Design review of a minibinder against RraB

A tryptophan flanked by two glycines marks the binding site on the ribonuclease E inhibitor RraB from Bacillaceae. It lies on a strand near the C-terminus, in a surface that also includes a helix and many acidic side chains.

Target sequence: MFFKKRKFPRDEDGDVLHALDKYGCDFSVEQTVEFVIDVPNEISGIQVLEVLKTEGYRCELDHDEEEEMWTVYCFNDMMLTYEGIVEIQNKLRDLVHPLDGEIDGWGVGLEE

Starting 79-residue binder: MSLEERIERALERARAEGGRPVVIPLTSRVQIVVTAEGRWFVGHFNRPFPDYEFSIPVPPGATLREVLRLLRRERRRRQ

The predicted pose of the binder on its target:
Amino acid sequence: MFFKKRKFPRDEDGDVLHALDKYGCDFSVEQTVEFVIDVPNEISGIQVLEVLKTEGYRCELDHDEEEEMWTVYCFNDMMLTYEGIVEIQNKLRDLVHPLDGEIDGWGVGLEE
Amino acid sequence: MSLEERIERALERARAEGGRPVVIPLTSRVQIVVTAEGRWFVGHFNRPFPDYEFSIPVPPGATLREVLRLLRRERRRRQ
């Protein structure tokens, strides 16, 4: 009996990709990936939003008033590959870190 | 019960009138969120989630953004 070998590294990014592969994601087409960026306050959030929009990203600033938390969600239509996910996160990190932004992960939605 | 069956049942609950989103942990950092709109595979890397299934106290029909906000709030409160 042959077992299917895991295609992705055994880290946080690879675990999300592994789950998507296991549960029916179509890797042959682009998916909308939503990257999550924590920011400490409104000023940092607005600056991150402006930088990412200038770089061509679609993004939104969210404020949880009850917890006083600020989050920027960055959307990218892309082929789901481990290298692509890591590359985008590294690029986003470089852009947002000087503004006190911190990458906290990413997600993809699958209908059905 | 298999994970696929859990997802299917959670989807039925989320689609039912008055249903609530369900979070199914695969690991402490990777979750499946089941809503009336579908399934979301989400990784949250800086602060791990509890490793048990729970529902989020949101109204039926909440947007994904509203669900994610409350999910992150629940993560924080359960730490």

Nothing here has been measured, and all structures and effects on binding are computed predictions. Every mutation is in the binder, and each mutant is compared with its parent sequence, the best design up to that point.

The predicted effect of Leu3Phe/Arg65Phe on binding is strongly detrimental. In the parent sequence, Leu3 on the first helix rests against target Tyr23, while Arg65 on the second helix pairs with target Glu60 and lies against target Tyr73. The mutant cannot be placed reliably. Losing the salt bridge is a plausible cause, but the two mutations are not separated.

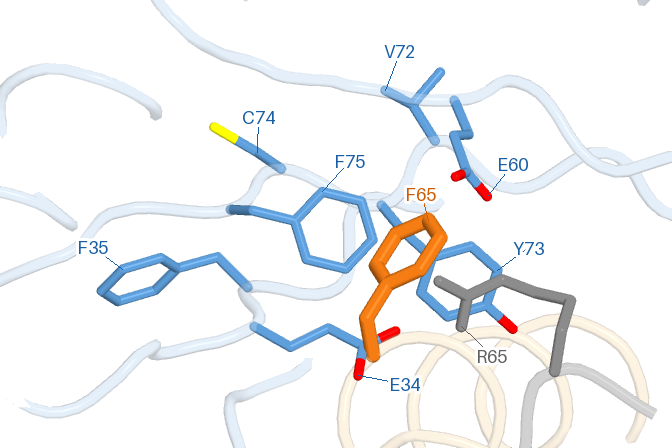
Arg65Phe overlaid on the parent pose, with the old side chain gray, the new one orange, and target residues including Glu60 and Tyr73 blue. These views use one predicted model apiece and draw its polar contacts as dashes; the text counts only contacts that most of the models share.

Arg29Tyr/Arg69Asn is a predicted gain for binding and becomes the parent sequence. Loop residue 29 gives up its salt bridge to target Glu12 but still packs there. On the second helix, Asn69 trades a salt bridge with target Asp62 for hydrogen bonds to target Asp62 and Tyr73. Binder Phe41 and Leu64 also gain contacts, at target Gly109 and Gly107. Either mutation could be responsible.

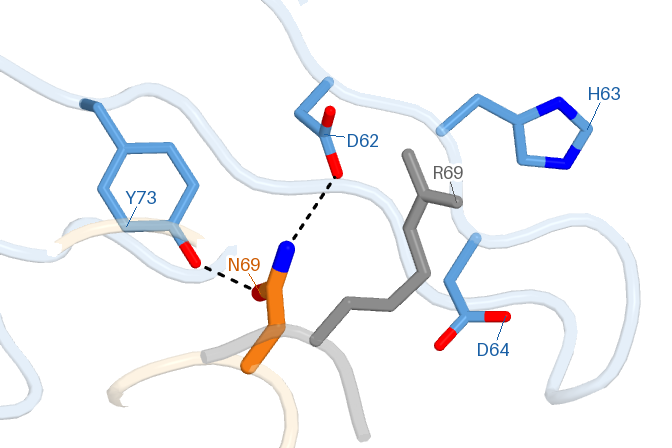
Arg69Asn beside target Asp62, Asp64 and Tyr73.

Judged against this parent sequence, His44Ala confers greatly diminished binding in the prediction. His44, on the third strand, touches target Glu12 and Val16, hydrogen-bonds to target Asp13, and both packs and pairs backbones with target Trp106. No dependable pose emerges with alanine, suggesting that this parent relies on the imidazole.

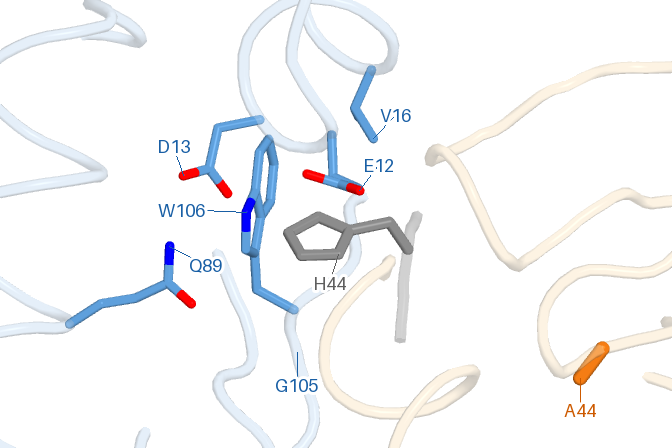
His44Ala overlaid on the parent pose, near target Glu12, Asp13, Val16 and Trp106.

The computed effect of Asn46Tyr is also strongly detrimental. Asn46, in the loop after the third strand, hydrogen-bonds to the backbone of target Ile103 and Asp104. The mutant has no well-defined placement, perhaps because a bulky ring cannot reproduce the small amide's bonding geometry.

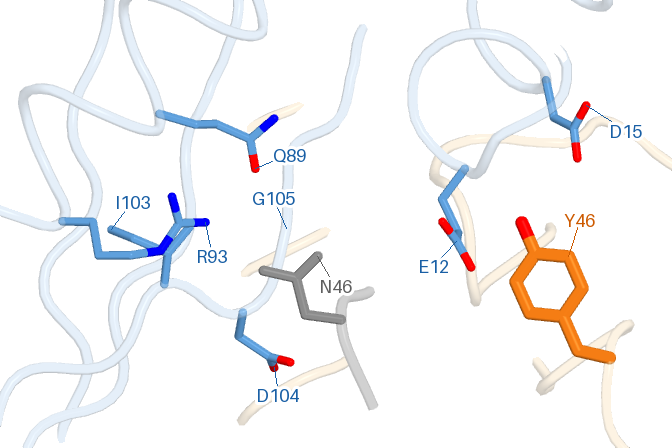
Asn46Tyr overlaid on the parent pose, near target Ile103 and Asp104.

Gly43Leu/Asn69Arg is a modelled gain for binding and is carried forward. Like the glycine, Leu43 on the third strand only grazes target Val16, Trp106 and Gly107, though it also reaches target Val108. Arg69 recovers its salt bridge with target Asp62. Leucine may steady the strand while arginine complements the acidic surface, but neither is tested alone.

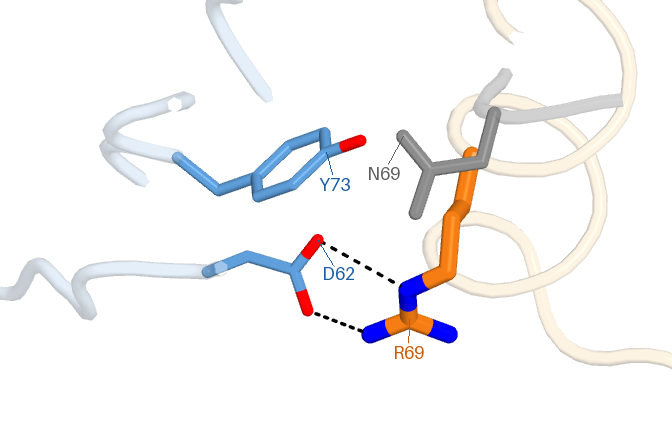
Asn69Arg beside target Asp62 and Tyr73.

Relative to the new parent sequence, Trp40Gln/Leu68Phe is expected to bind far more weakly. Trp40 on the third strand lies against target Tyr23 and Leu110 and bonds to the latter's backbone, whereas glutamine holds no consistent contact. On the second helix, Phe68 keeps target Val36 but exchanges target Tyr73 for Trp106. Lost aromatic packing at position 40 may contribute.

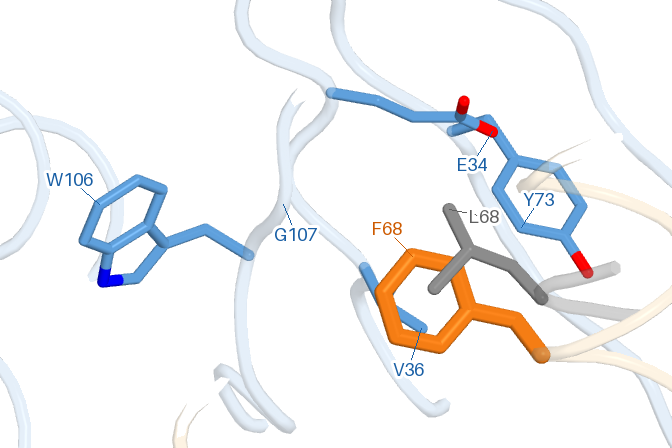
Leu68Phe among target Val36, Tyr73 and Trp106.

The effect of Arg39Asp on predicted binding is severely detrimental. Arg39 on the third strand forms a salt bridge with target Glu111, and the mutant finds no convincing pose. Repulsion between aspartate and the target's acidic tail is a reasonable inference.

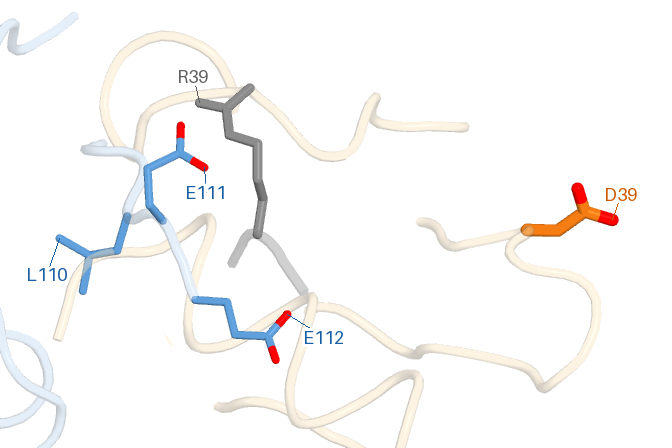
Arg39Asp overlaid on the parent pose, near target Leu110, Glu111 and Glu112.

Trp40Asn/His44Trp is a predicted loss for binding. Both strand positions keep their backbone hydrogen bonds. Asn40 no longer reaches target Tyr23, while Trp44 adds contacts with target Val16 and Gly105. The new ring either fails to compensate for the one removed or carries a cost of its own.

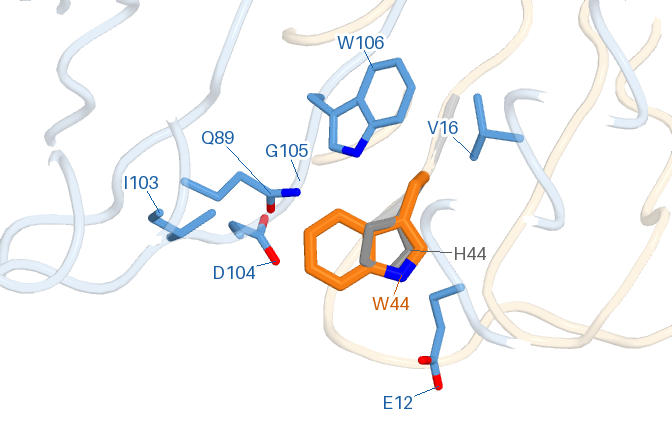
His44Trp among target Glu12, Val16, Gly105 and Trp106.

Judged against the current parent sequence, His44Ala confers improved predicted binding and is kept. Alanine gives up packing against target Trp106 but retains the backbone bond to it and the contact with target Glu12. Binder Ile7 now settles on target Ala19 and Lys22. The same mutation fares badly without Gly43Leu/Asn69Arg, so that pair apparently makes the histidine dispensable. Indeed, its hydrogen bond to target Asp13 is already absent in this parent.

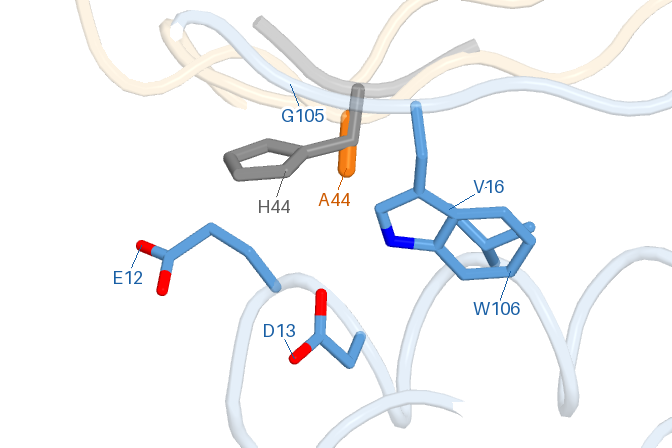
His44Ala beside target Glu12, Asp13 and Trp106.

The modelled effect of Leu68Phe alone is detrimental. Leucine sits on target Val36 and Tyr73, and phenylalanine extends this to target Trp106 and Gly107. However, binder Leu43 loses its own contact with target Gly107, so the larger ring may crowd the paired strands.

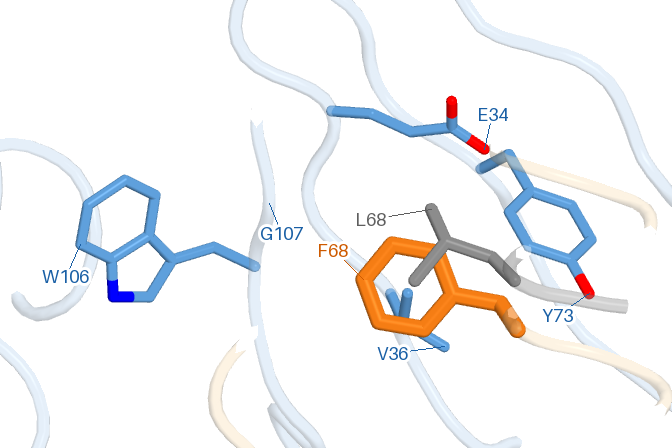
Leu68Phe among target Val36, Tyr73, Trp106 and Gly107.

Gly61Asn/Leu68Phe is a large computed loss for binding. Loop position 61 has no lasting target contact as either residue. Phe68 again reaches target Trp106 and Gly107, this time leaving target Tyr73. The drop exceeds that of Leu68Phe alone, hinting that the loop benefits from glycine's flexibility.

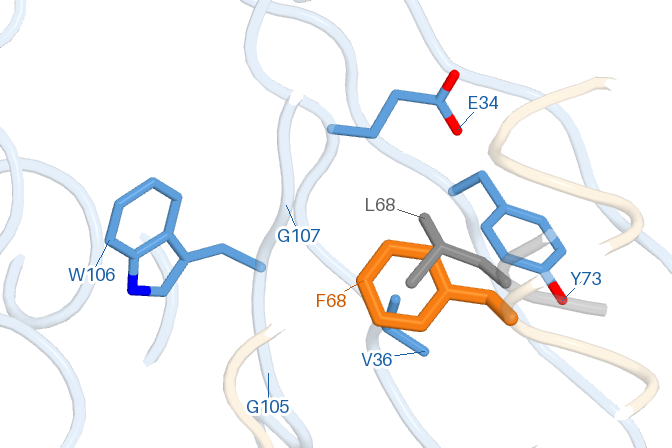
Leu68Phe in the double mutant, near target Val36, Tyr73 and Trp106.

Compared with the parent sequence, Trp40Val/Leu68Phe confers much weaker predicted binding. Val40 keeps the backbone bond to target Leu110 and still meets target Tyr23, but loses target Ala19. Phe68 touches the same residues as in the single mutant, so the further cost probably reflects valine covering less of the target helix.

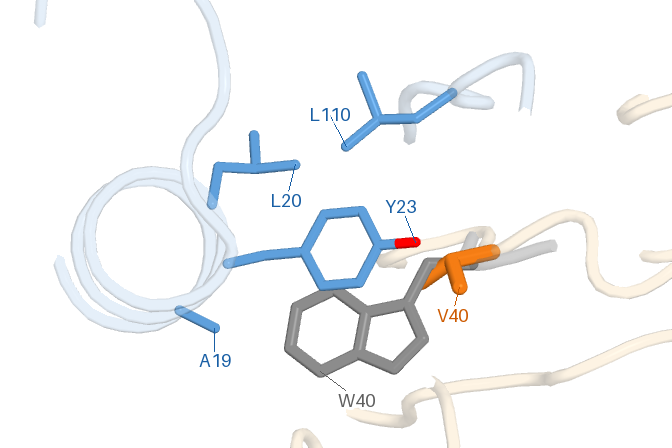
Trp40Val facing target Ala19, Tyr23 and Leu110.

The expected effect of Arg39Leu on binding is strongly detrimental. In this parent sequence Arg39 only brushes target Glu112, while leucine rests against target Glu111. These contacts do not explain so large a drop. Longer-range attraction to the acidic target would account for both the leucine and aspartate results.

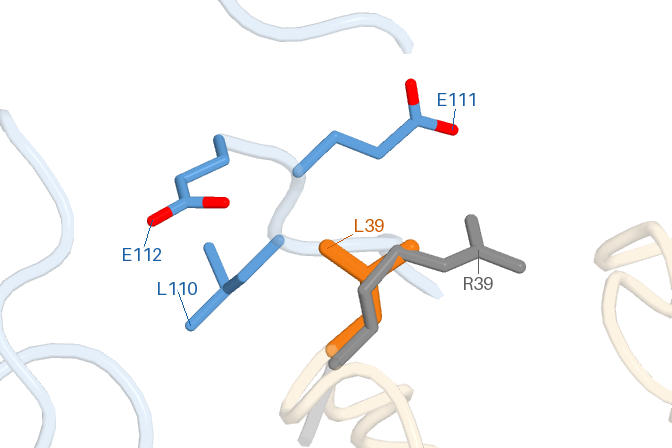
Arg39Leu beside target Leu110, Glu111 and Glu112.

Tyr29Arg/Leu43Ser is a heavy loss for predicted binding. Arg29 turns packing against target Glu12 into salt bridges with target Glu12 and Asp104, but Ser43 lets go of target Gly107 and the binder sits differently. Added salt bridges evidently do not guarantee a better design.

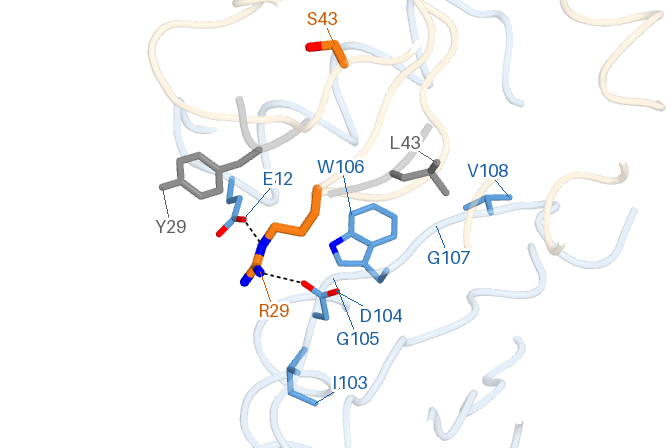
Tyr29Arg/Leu43Ser near target Glu12, Asp104 and Gly107.

Against the parent sequence, Val42Leu/Asn46His confers diminished modelled binding. Strand residue 42 keeps its backbone bond to target Val108 and its contact with target Leu20, but shifts from target Val16 to Ala19 and Leu110. His46 hydrogen-bonds to target Glu12 and Gln89 in place of the target Ile103 backbone. Either larger side chain may fit less well.

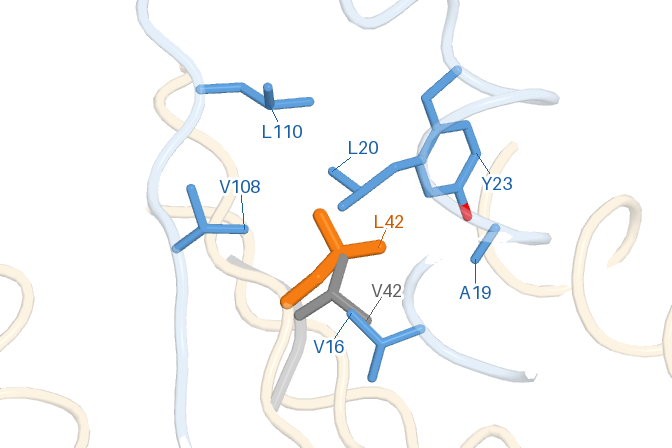
Val42Leu among target Val16, Ala19, Leu20 and Leu110.

The predicted effect of Val42Arg/Leu43Asp is severely detrimental. Val42 normally nestles against target Val16 and Leu20, and Leu43 against target Gly107. The mutant yields no trustworthy pose, probably because burying charges on these nonpolar surfaces is costly.

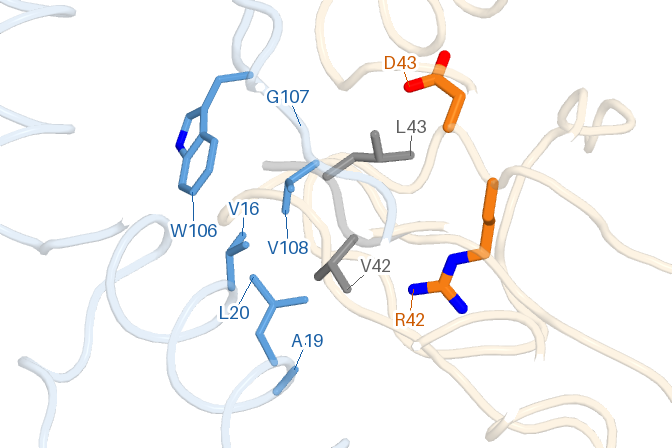
Val42Arg/Leu43Asp overlaid on the parent pose, near target Val16, Leu20 and Gly107.

Ala14Val/Arg73Lys is a computed loss for binding. Position 14 on the first helix loses a marginal contact with target Tyr23. Lys73 on the second helix preserves arginine's interactions with target Asp64 and Glu67 and adds a salt bridge to target Glu66. These local changes offer no clear explanation.

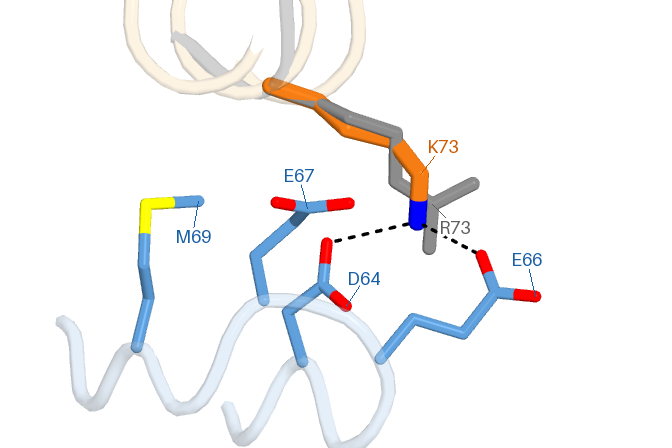
Arg73Lys beside target Asp64, Glu66 and Glu67.

Judged against the parent sequence, Val30Leu confers greatly diminished predicted binding. This second-strand residue stays on target Asp15 but moves from target Glu12 to Val16. Binder Trp40, Leu43 and Ala44 all lose some packing, suggesting that the longer side chain disturbs the seating of the third strand.

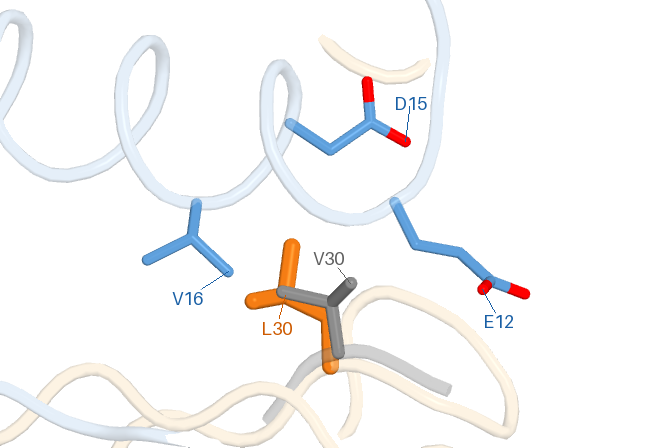
Val30Leu facing target Glu12, Asp15 and Val16.

The modelled effect of Tyr29Glu/Leu43Gly is strongly detrimental. The parent's side chains touch target Glu12 and Gly107, respectively, and the mutant's placement is unresolved. Glutamate may repel target Glu12. The mutant also combines Gly43 with Ala44, as does the first His44Ala mutant, which likewise lacks a reliable pose.

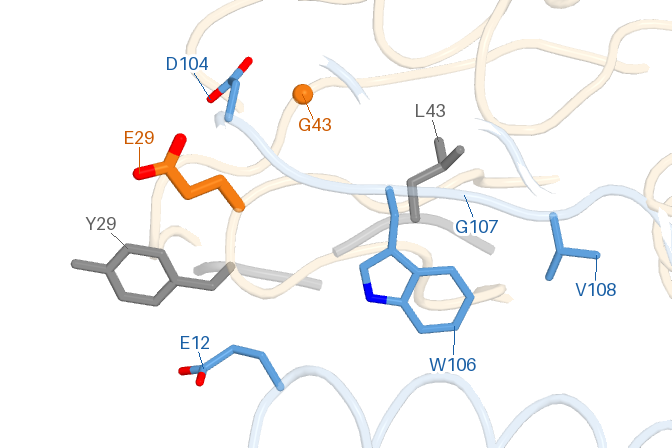
Tyr29Glu/Leu43Gly overlaid on the parent pose, near target Glu12, Trp106 and Gly107.

The best design overall carries Arg29Tyr/Gly43Leu/His44Ala, with position 69 back to arginine. It is predicted to bind far better than the starting binder, and its interface is modelled with confidence.

Final sequence: MSLEERIERALERARAEGGRPVVIPLTSYVQIVVTAEGRWFVLAFNRPFPDYEFSIPVPPGATLREVLRLLRRERRRRQ

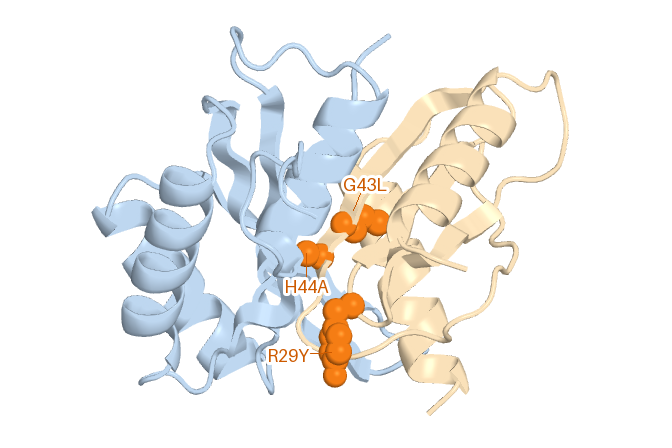
The final complex, with the target pale blue, the binder pale orange, and the side chains changed by Arg29Tyr/Gly43Leu/His44Ala as orange spheres.

The predictions favor a binder that pairs its backbone with the target's strand, joining binder positions 40, 42, 44 and 46 to target Leu110, Val108, Trp106 and Asp104. Along this stretch they prefer tryptophan at 40 against the target helix, compact valine at 42, leucine at 43 and asparagine at 46, though the evidence for the first three comes from double mutants. Alanine at 44 is favored only with Leu43 and Arg69 in place. Nearby, binder Tyr29 and Val30 cover target Glu12. The second helix sets Leu68 on target Val36 and Tyr73, while its arginines at 65, 69, 72, 73, 75 and 77 meet the target's carboxylates.

The predictions argue against enlarging binder Val30, Asn46 or Leu68, removing the positive charge at 39, and, less directly, replacing Gly61, placing an acid at 29 or putting charges at 42 and 43. They favor side chains that leave the paired strands well seated, even where a larger residue would touch more of the target.